Side-chain swaps in a minibinder against an Acetobacter orientalis DUF6876 protein

The target was a DUF6876 domain-containing protein from Acetobacter orientalis, possibly a single domain of it.

Target sequence: MIKLNELAQYTGSEHFYLYNGNLVLTDGIRYLMDNGCAWLIDIIVSVRGLPAIQAEDFEAWTLTVDLETHTAKVIATDGDKGDGAVTLYRQNIEYTDCPVKELKLYVSREGHRKTIMLNSEY

The starting design was an 87-residue minibinder: LERIRRKIAGKFQPAPELSREQEREVLREARKILEEGFELEEAFDLALKYYPGFARSIAQAKNEERARKFVRSAAKILVEIEERELQ

Modelled complex:
């Protein structure tokens, strides 16, 4: 499972992994997938067709976990433009084993593909 | 859970590009999971074919009870995403 001290070590990525035709993963995202949070990446895959998501070059994703109830909420925004971020997508998660209260990911357009990364890898 | 874990062990699996027909098939099966129930290995095999990240998370569950809770949670997520796309 995810450990915060291990997660904090991902501050850049040496390798990049093609996940499908449109998405690339970092070493930090591979760590998440190997440690119980691969489902979160497939949520990101599943929303690529939403017009609000397609319109953005940058997405800020936050997973917030209630460790007592094992529920969570995921929110994607366009980042911050000084007047507050625009919500692009919101999903309630009825069950997760995620052991940390919060994960922050970025999804950024780089050429014809977007790269999913930890916020610390940006 | 051990047979499921063997199917996924040690391999990074990229996600497939889904056709519209394959998306409809997954949604039909997700709705059946929520309405009628499911066998865990059958749900895993479906996820492995179309959503390998969900499949990996099923295989990483600590026990069968938690794996089943995850499967229902994942099925509901997919149905809710489809509902948003139709708006």
């Amino acid at each position: 499972m995810i450990k915060l001290n291990e997660l904090a070590q991902y501050t850049g990525s040496e390798h990049f992994y093609l996940y499908n035709g449109n998405l690339v993963l970092t070493d930090g995202i591979r760590y998440l997938m190997d440690n119980g949070c691969a489902w979160l990446i497939d949520i990101i895959v599943s929303v690529r067709g939403l017009p609000a998501i397609q319109a953005e070059d940058f997405e800020a994703w936050t997973l917030t976990v209630d460790l007592e109830t094992h529920t969570a909420k995921v929110i994607a925004t366009d980042g911050d433009k000084g007047d507050g971020a625009v919500t692009l997508y919101r999903q309630n998660i009825e069950y997760t084993d995620c052991p940390v209260k919060e994960l922050k990911l970025y999804v950024s357009r780089e050429g014809h593909r977007k790269t999913i990364m930890l916020n610390s890898e940006y | 859970l051990e047979r499921i874990r063997r199917k996924i062990a040690g391999k990074f699996q990229p996600a497939p590009e889904l056709s519209r027909e394959q998306e409809r098939e997954v949604l039909r099966e997700a709705r059946k999971i929520l309405e009628e129930g499911f066998e865990l290995e059958e749900a895993f095999d479906l996820a492995l074919k179309y959503y390998p990240g969900f499949a990996r998370s099923i295989a990483q569950a600590k026990n069968e009870e938690r794996a089943r809770k995850f499967v229902r949670s994942a099925a509901k997520i997919l149905v809710e995403i489809e509902e948003r796309e139709l708006q």

The site comprised a helical surface of the target, including W39, D42, I43 and S46, together with strand and loop residues around Y19 and from Y89 to D97. The binder met it with a loop running through its F12 and E17, and with its fourth and fifth helices. All structures were computed, and every effect on binding is a prediction drawn from them rather than a measurement.

The first design carried S73Y, in the fifth helix, and was predicted to underperform the starting design by a wide margin. The serine had rested against target Y95 and hydrogen-bonded to its backbone. The variant could not be placed reliably on the target, so its contacts are unknown, but a bulky ring probably did not fit where a small hydroxyl had approached the main chain.

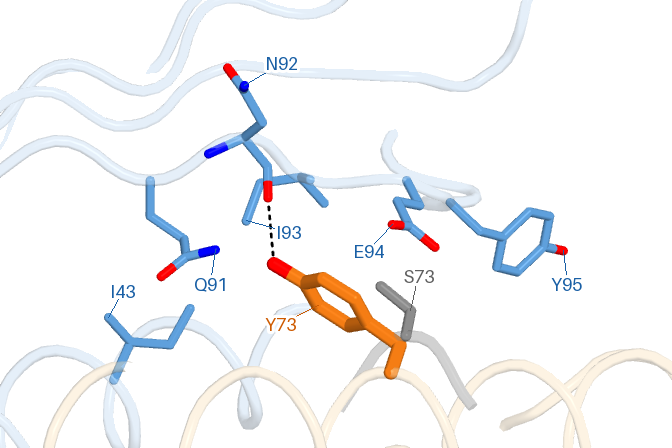
S73Y near target I93, E94 and Y95, with the old side chain in gray, the new one in orange and target residues in blue. Only one of the repeated predictions is pictured each time, with dashes for its possible hydrogen bonds; the text counts only contacts that most of the models share.

Judged against the starting design, F54Y in the fourth helix conferred greatly diminished predicted binding. The phenylalanine had lain against target W39, D42 and I43. Tyrosine kept the first two and the backbone hydrogen bond to D42 but lost I43, while binder A15 lost its hold on target Y19. The added hydroxyl may have been poorly accommodated in this largely nonpolar spot.

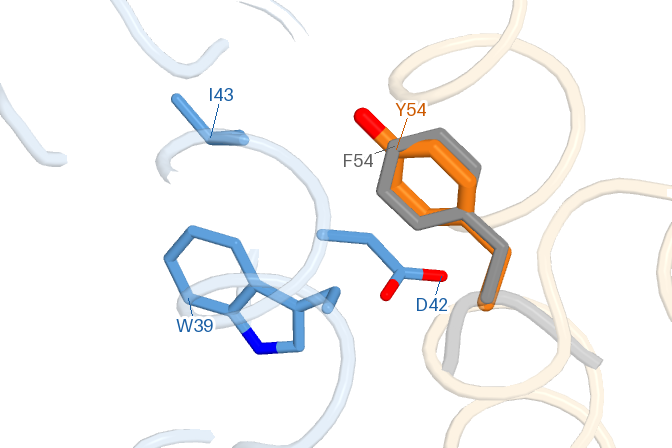
F54Y with target W39, D42 and I43.

Of the starting design and the K69N variant, the better predicted binder was the starting design, by far. This fifth-helix lysine had leaned on target Y95, and no dependable bound structure emerged without it. Asparagine presumably lacked the long aliphatic stem needed to cover the ring.

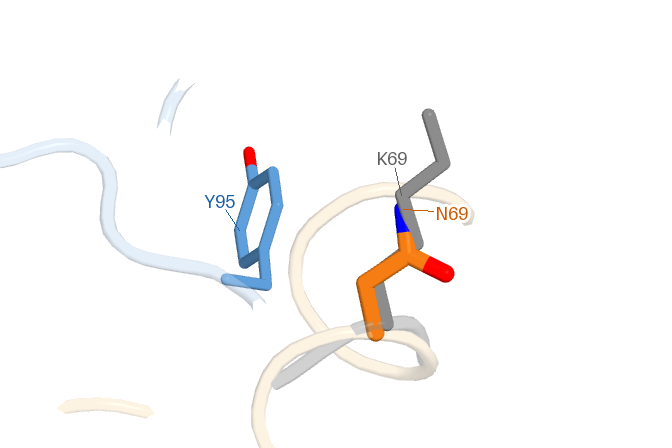
K69N laid onto the earlier design's pose, beside target Y95.

The modelled interface for F54L was likely much worse than that of the starting design. The binding arrangement was left uncertain. Leucine is hydrophobic but smaller and not flat, which suggested that contact with target W39 and I43 depended on shape as well as nonpolar character.

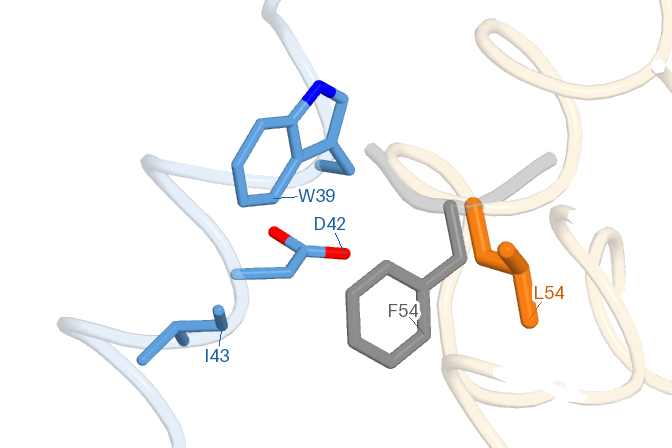
F54L laid onto the earlier design's pose, with target W39, D42 and I43.

With the starting design as the baseline, E85D kept predicted affinity about level. The glutamate, near the end of the fifth helix, had touched target L50, which the shorter aspartate only grazed. That contact appeared to contribute little in this design.

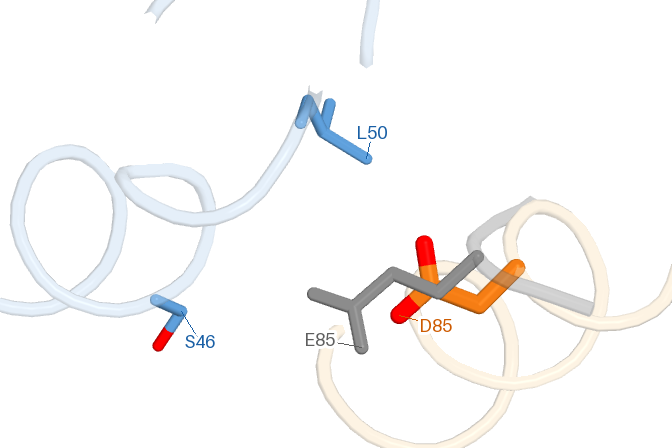
E85D near target S46 and L50.

The design carrying E17H was predicted to fall far short of the starting design. From the binder's loop, the glutamate had hydrogen-bonded to the backbone of target G21. The variant had no trustworthy placement, perhaps because histidine could not reproduce the reach and geometry of the carboxylate.

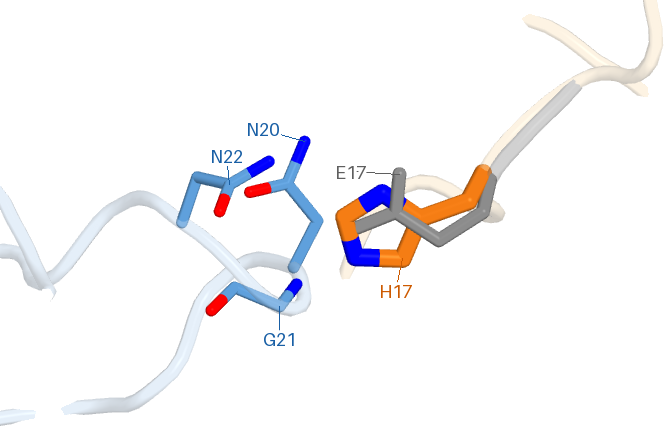
E17H laid onto the earlier design's pose, near target N20, G21 and N22.

Judged against the starting design, Y51R conferred improved predicted binding. The tyrosine, in the loop just before the fourth helix, had sat against target D42. Arginine preserved that contact and added a hydrogen bond to target S46. A positive charge beside the aspartate may also have helped, although no salt bridge was seen. This variant became the best design so far, and subsequent swaps were made on it.

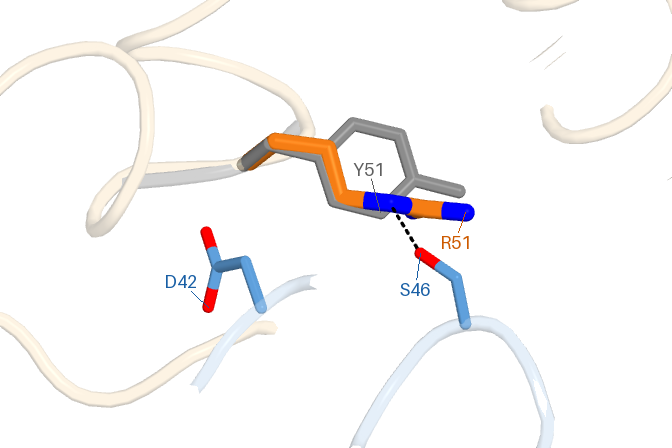
Y51R with target D42 and S46.

Between the best design so far and its F70I variant, the prediction favored the former. The fifth-helix phenylalanine had spanned target W39 and Y95, whereas isoleucine reached only Y95. Binder A15 also traded its contacts with target Y19 for a hydrogen bond to N20, and binder R51 slipped off target D42. The smaller side chain seemed unable to bridge the two rings.

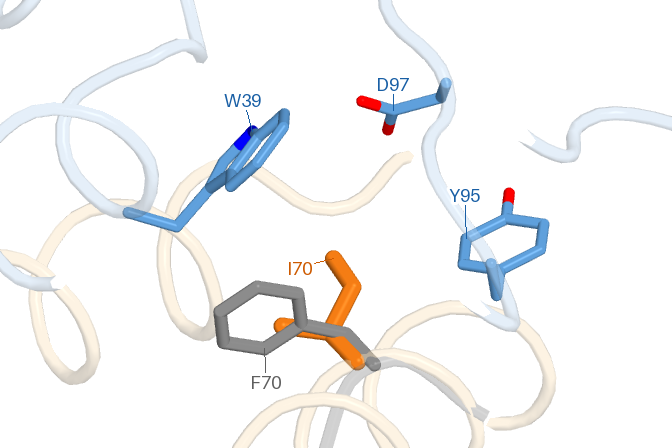
F70I with target W39, Y95 and D97.

For P52N, the modelled interface was likely worse than that of the best design so far. The proline, at the start of the fourth helix, had merely brushed target Y19 and D42. Asparagine formed a hydrogen bond to Y19, but neighboring binder G53 lost its own backbone bond to that residue. One bond thus replaced another, and the loss of proline's rigidity may have tipped the balance.

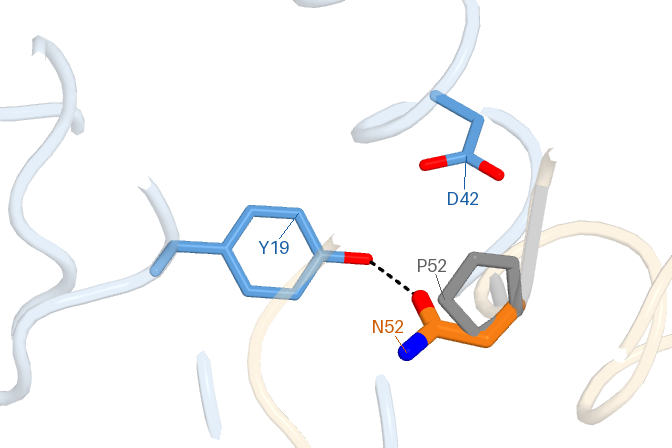
P52N with target Y19 and D42.

Relative to the best design so far, Q60R lowered predicted affinity. The fourth-helix glutamine had hydrogen-bonded to the backbone of target M33, D34 and G36. Arginine retained only the D34 bond and lay against N35 and G36, and the bond from binder G53 to target Y19 disappeared. A compact amide, able both to donate and to accept, probably matched this stretch of main chain better.

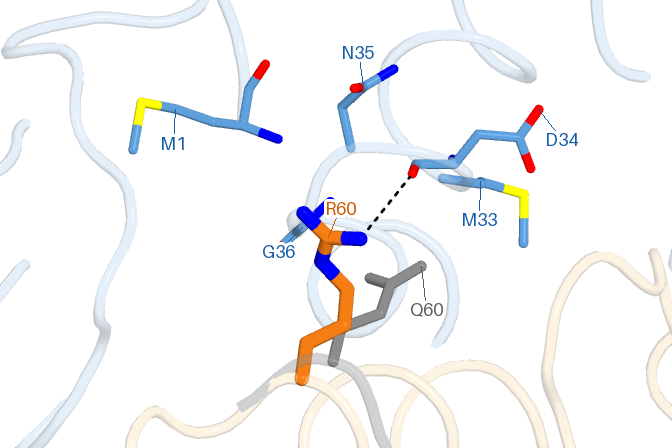
Q60R with target M33, D34, N35 and G36.

The F54H design was predicted to perform far below the best design so far. Histidine kept its contacts with target D42 and even added a hydrogen bond there, but it lost both W39 and I43. As with tyrosine, a more polar ring apparently could not stand in for phenylalanine's nonpolar packing.

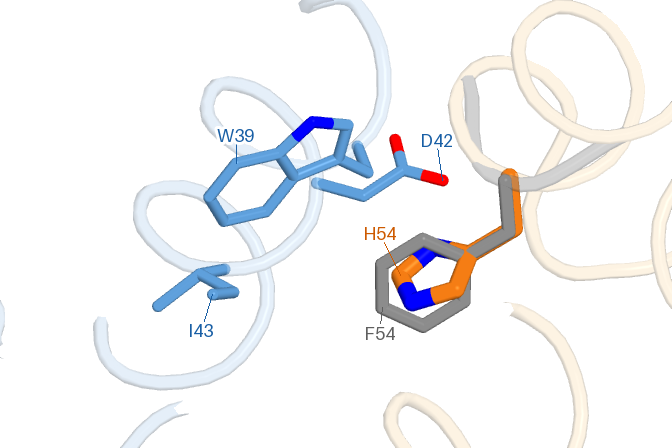
F54H with target W39, D42 and I43.

Judged against the best design so far, E85N conferred essentially no change in predicted binding. Asparagine made only glancing contact with target L50, so neither the glutamate's charge nor its modest packing seemed essential.

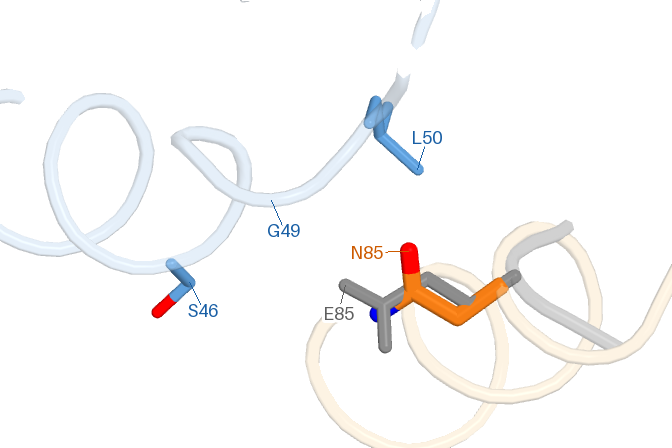
E85N near target S46, G49 and L50.

Of the best design so far and a variant that revisited E85D, now alongside Y51R, the better predicted binder was the former. Aspartate made no lasting contact with the target, and adjacent binder R84 lost its hydrogen bonds to target Q91 and the R90 backbone. Those losses may account for the decline, though the contacts did not reveal why the same swap had been neutral earlier.

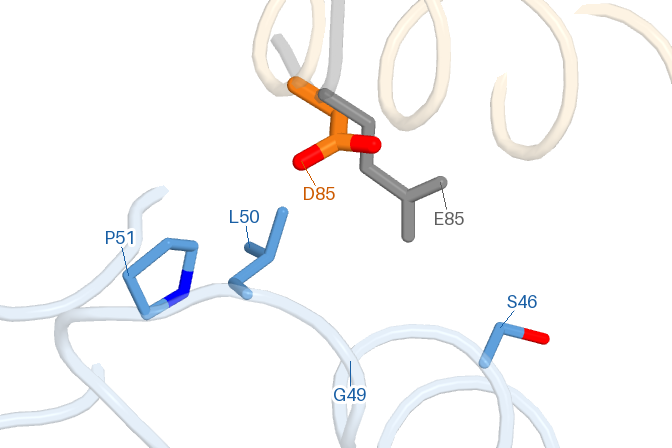
E85D near target S46, G49, L50 and P51.

The modelled interface for R66H was likely about equal to that of the best design so far. In this comparison, both arginine and histidine lay against target Y95 from the fifth helix and hydrogen-bonded to it, so histidine seemed able to fill the same role. Elsewhere, binder E17 gained contact with target N20 and binder F12 lost target M33. The arginine was retained.

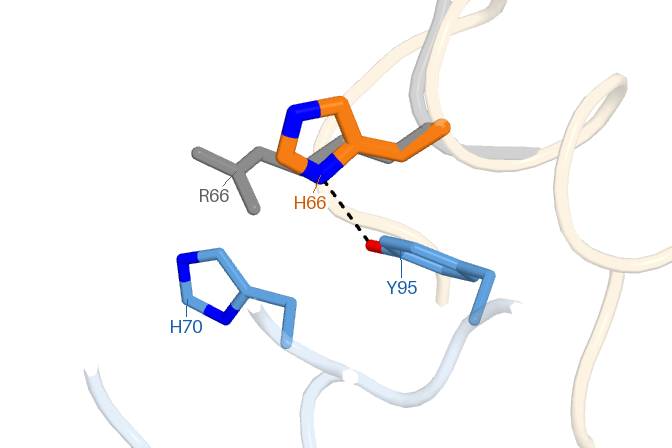
R66H with target H70 and Y95.

With the best design so far as the baseline, K76E sharply lowered predicted affinity. The fifth-helix lysine had formed a salt bridge with target E94. No convincing complex was obtained for the variant, plausibly because an attractive pair had become two neighboring negative charges.

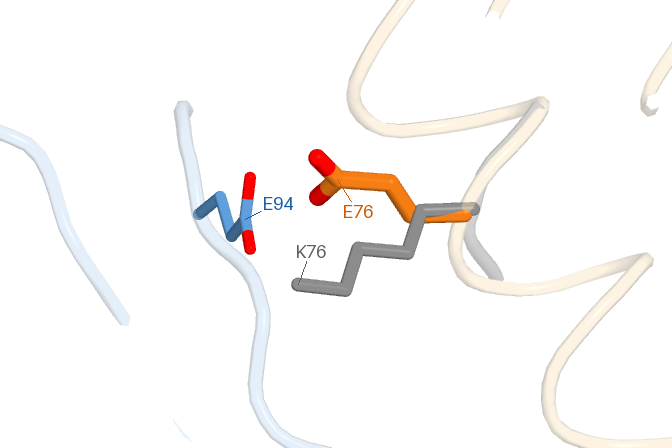
K76E laid onto the earlier design's pose, beside target E94.

The design carrying E85Y was predicted to outperform the best design so far. Where glutamate had touched only target L50, tyrosine lay against both L50 and Y89 and hydrogen-bonded to the R90 backbone. Binder L86 also came onto L50, while binder R84 gave up its Y89 and R90 contacts and binder I81 left target S46. The large ring appeared to fill space that the acids and asparagine could not, outweighing those losses, and the swap was kept.

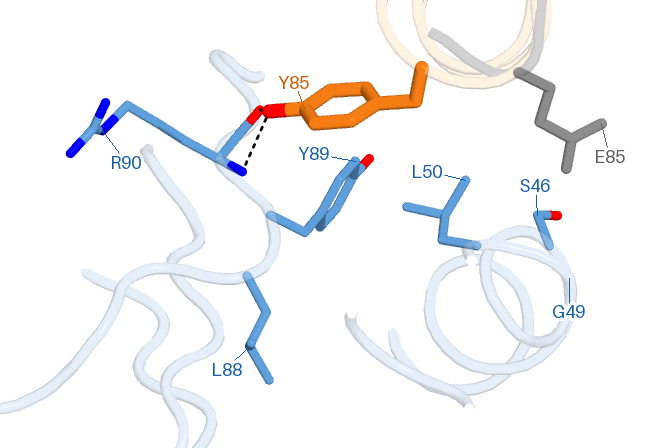
E85Y with target L50, L88, Y89 and R90.

The best design overall was therefore Y51R+E85Y, which had a confidently modelled interface and was predicted to bind far better than the starting design.

Final sequence: LERIRRKIAGKFQPAPELSREQEREVLREARKILEEGFELEEAFDLALKYRPGFARSIAQAKNEERARKFVRSAAKILVEIEERYLQ

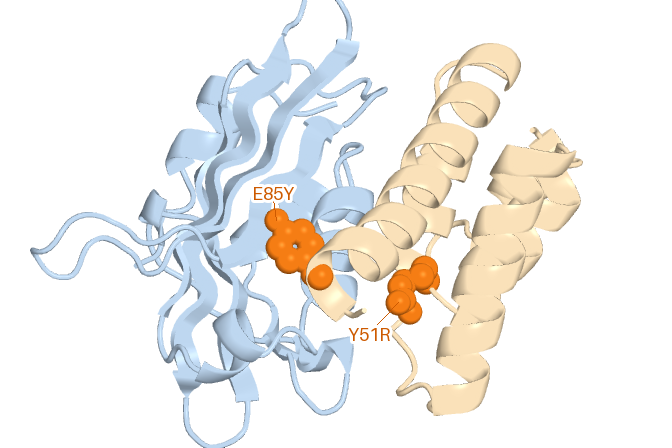
The final complex, with the target in pale blue, the binder in pale orange and the side chains changed by Y51R+E85Y as orange spheres.

Taken together, the predictions favored a nonpolar aromatic center, with phenylalanine at binder position 54 against target W39 and I43, and at position 70 between target W39 and Y95. Around it they favored binder side chains suited to the target's main chain: glutamate at 17 for G21, glutamine at 60 for M33, D34 and G36, and a small serine at 73 for Y95. Lysine was preferred at binder 69, along target Y95, and at 76, opposite target E94, as was proline at 52, while 66 accepted arginine or histidine. The gains came from arginine at binder 51, reaching target D42 and S46, and tyrosine at 85, covering target L50 and Y89. The models argued against smaller or more polar replacements for the central phenylalanines, bulk at 73, a short side chain at 69, negative charge facing target E94, and new hydrogen bonds bought at the cost of existing packing or backbone contacts.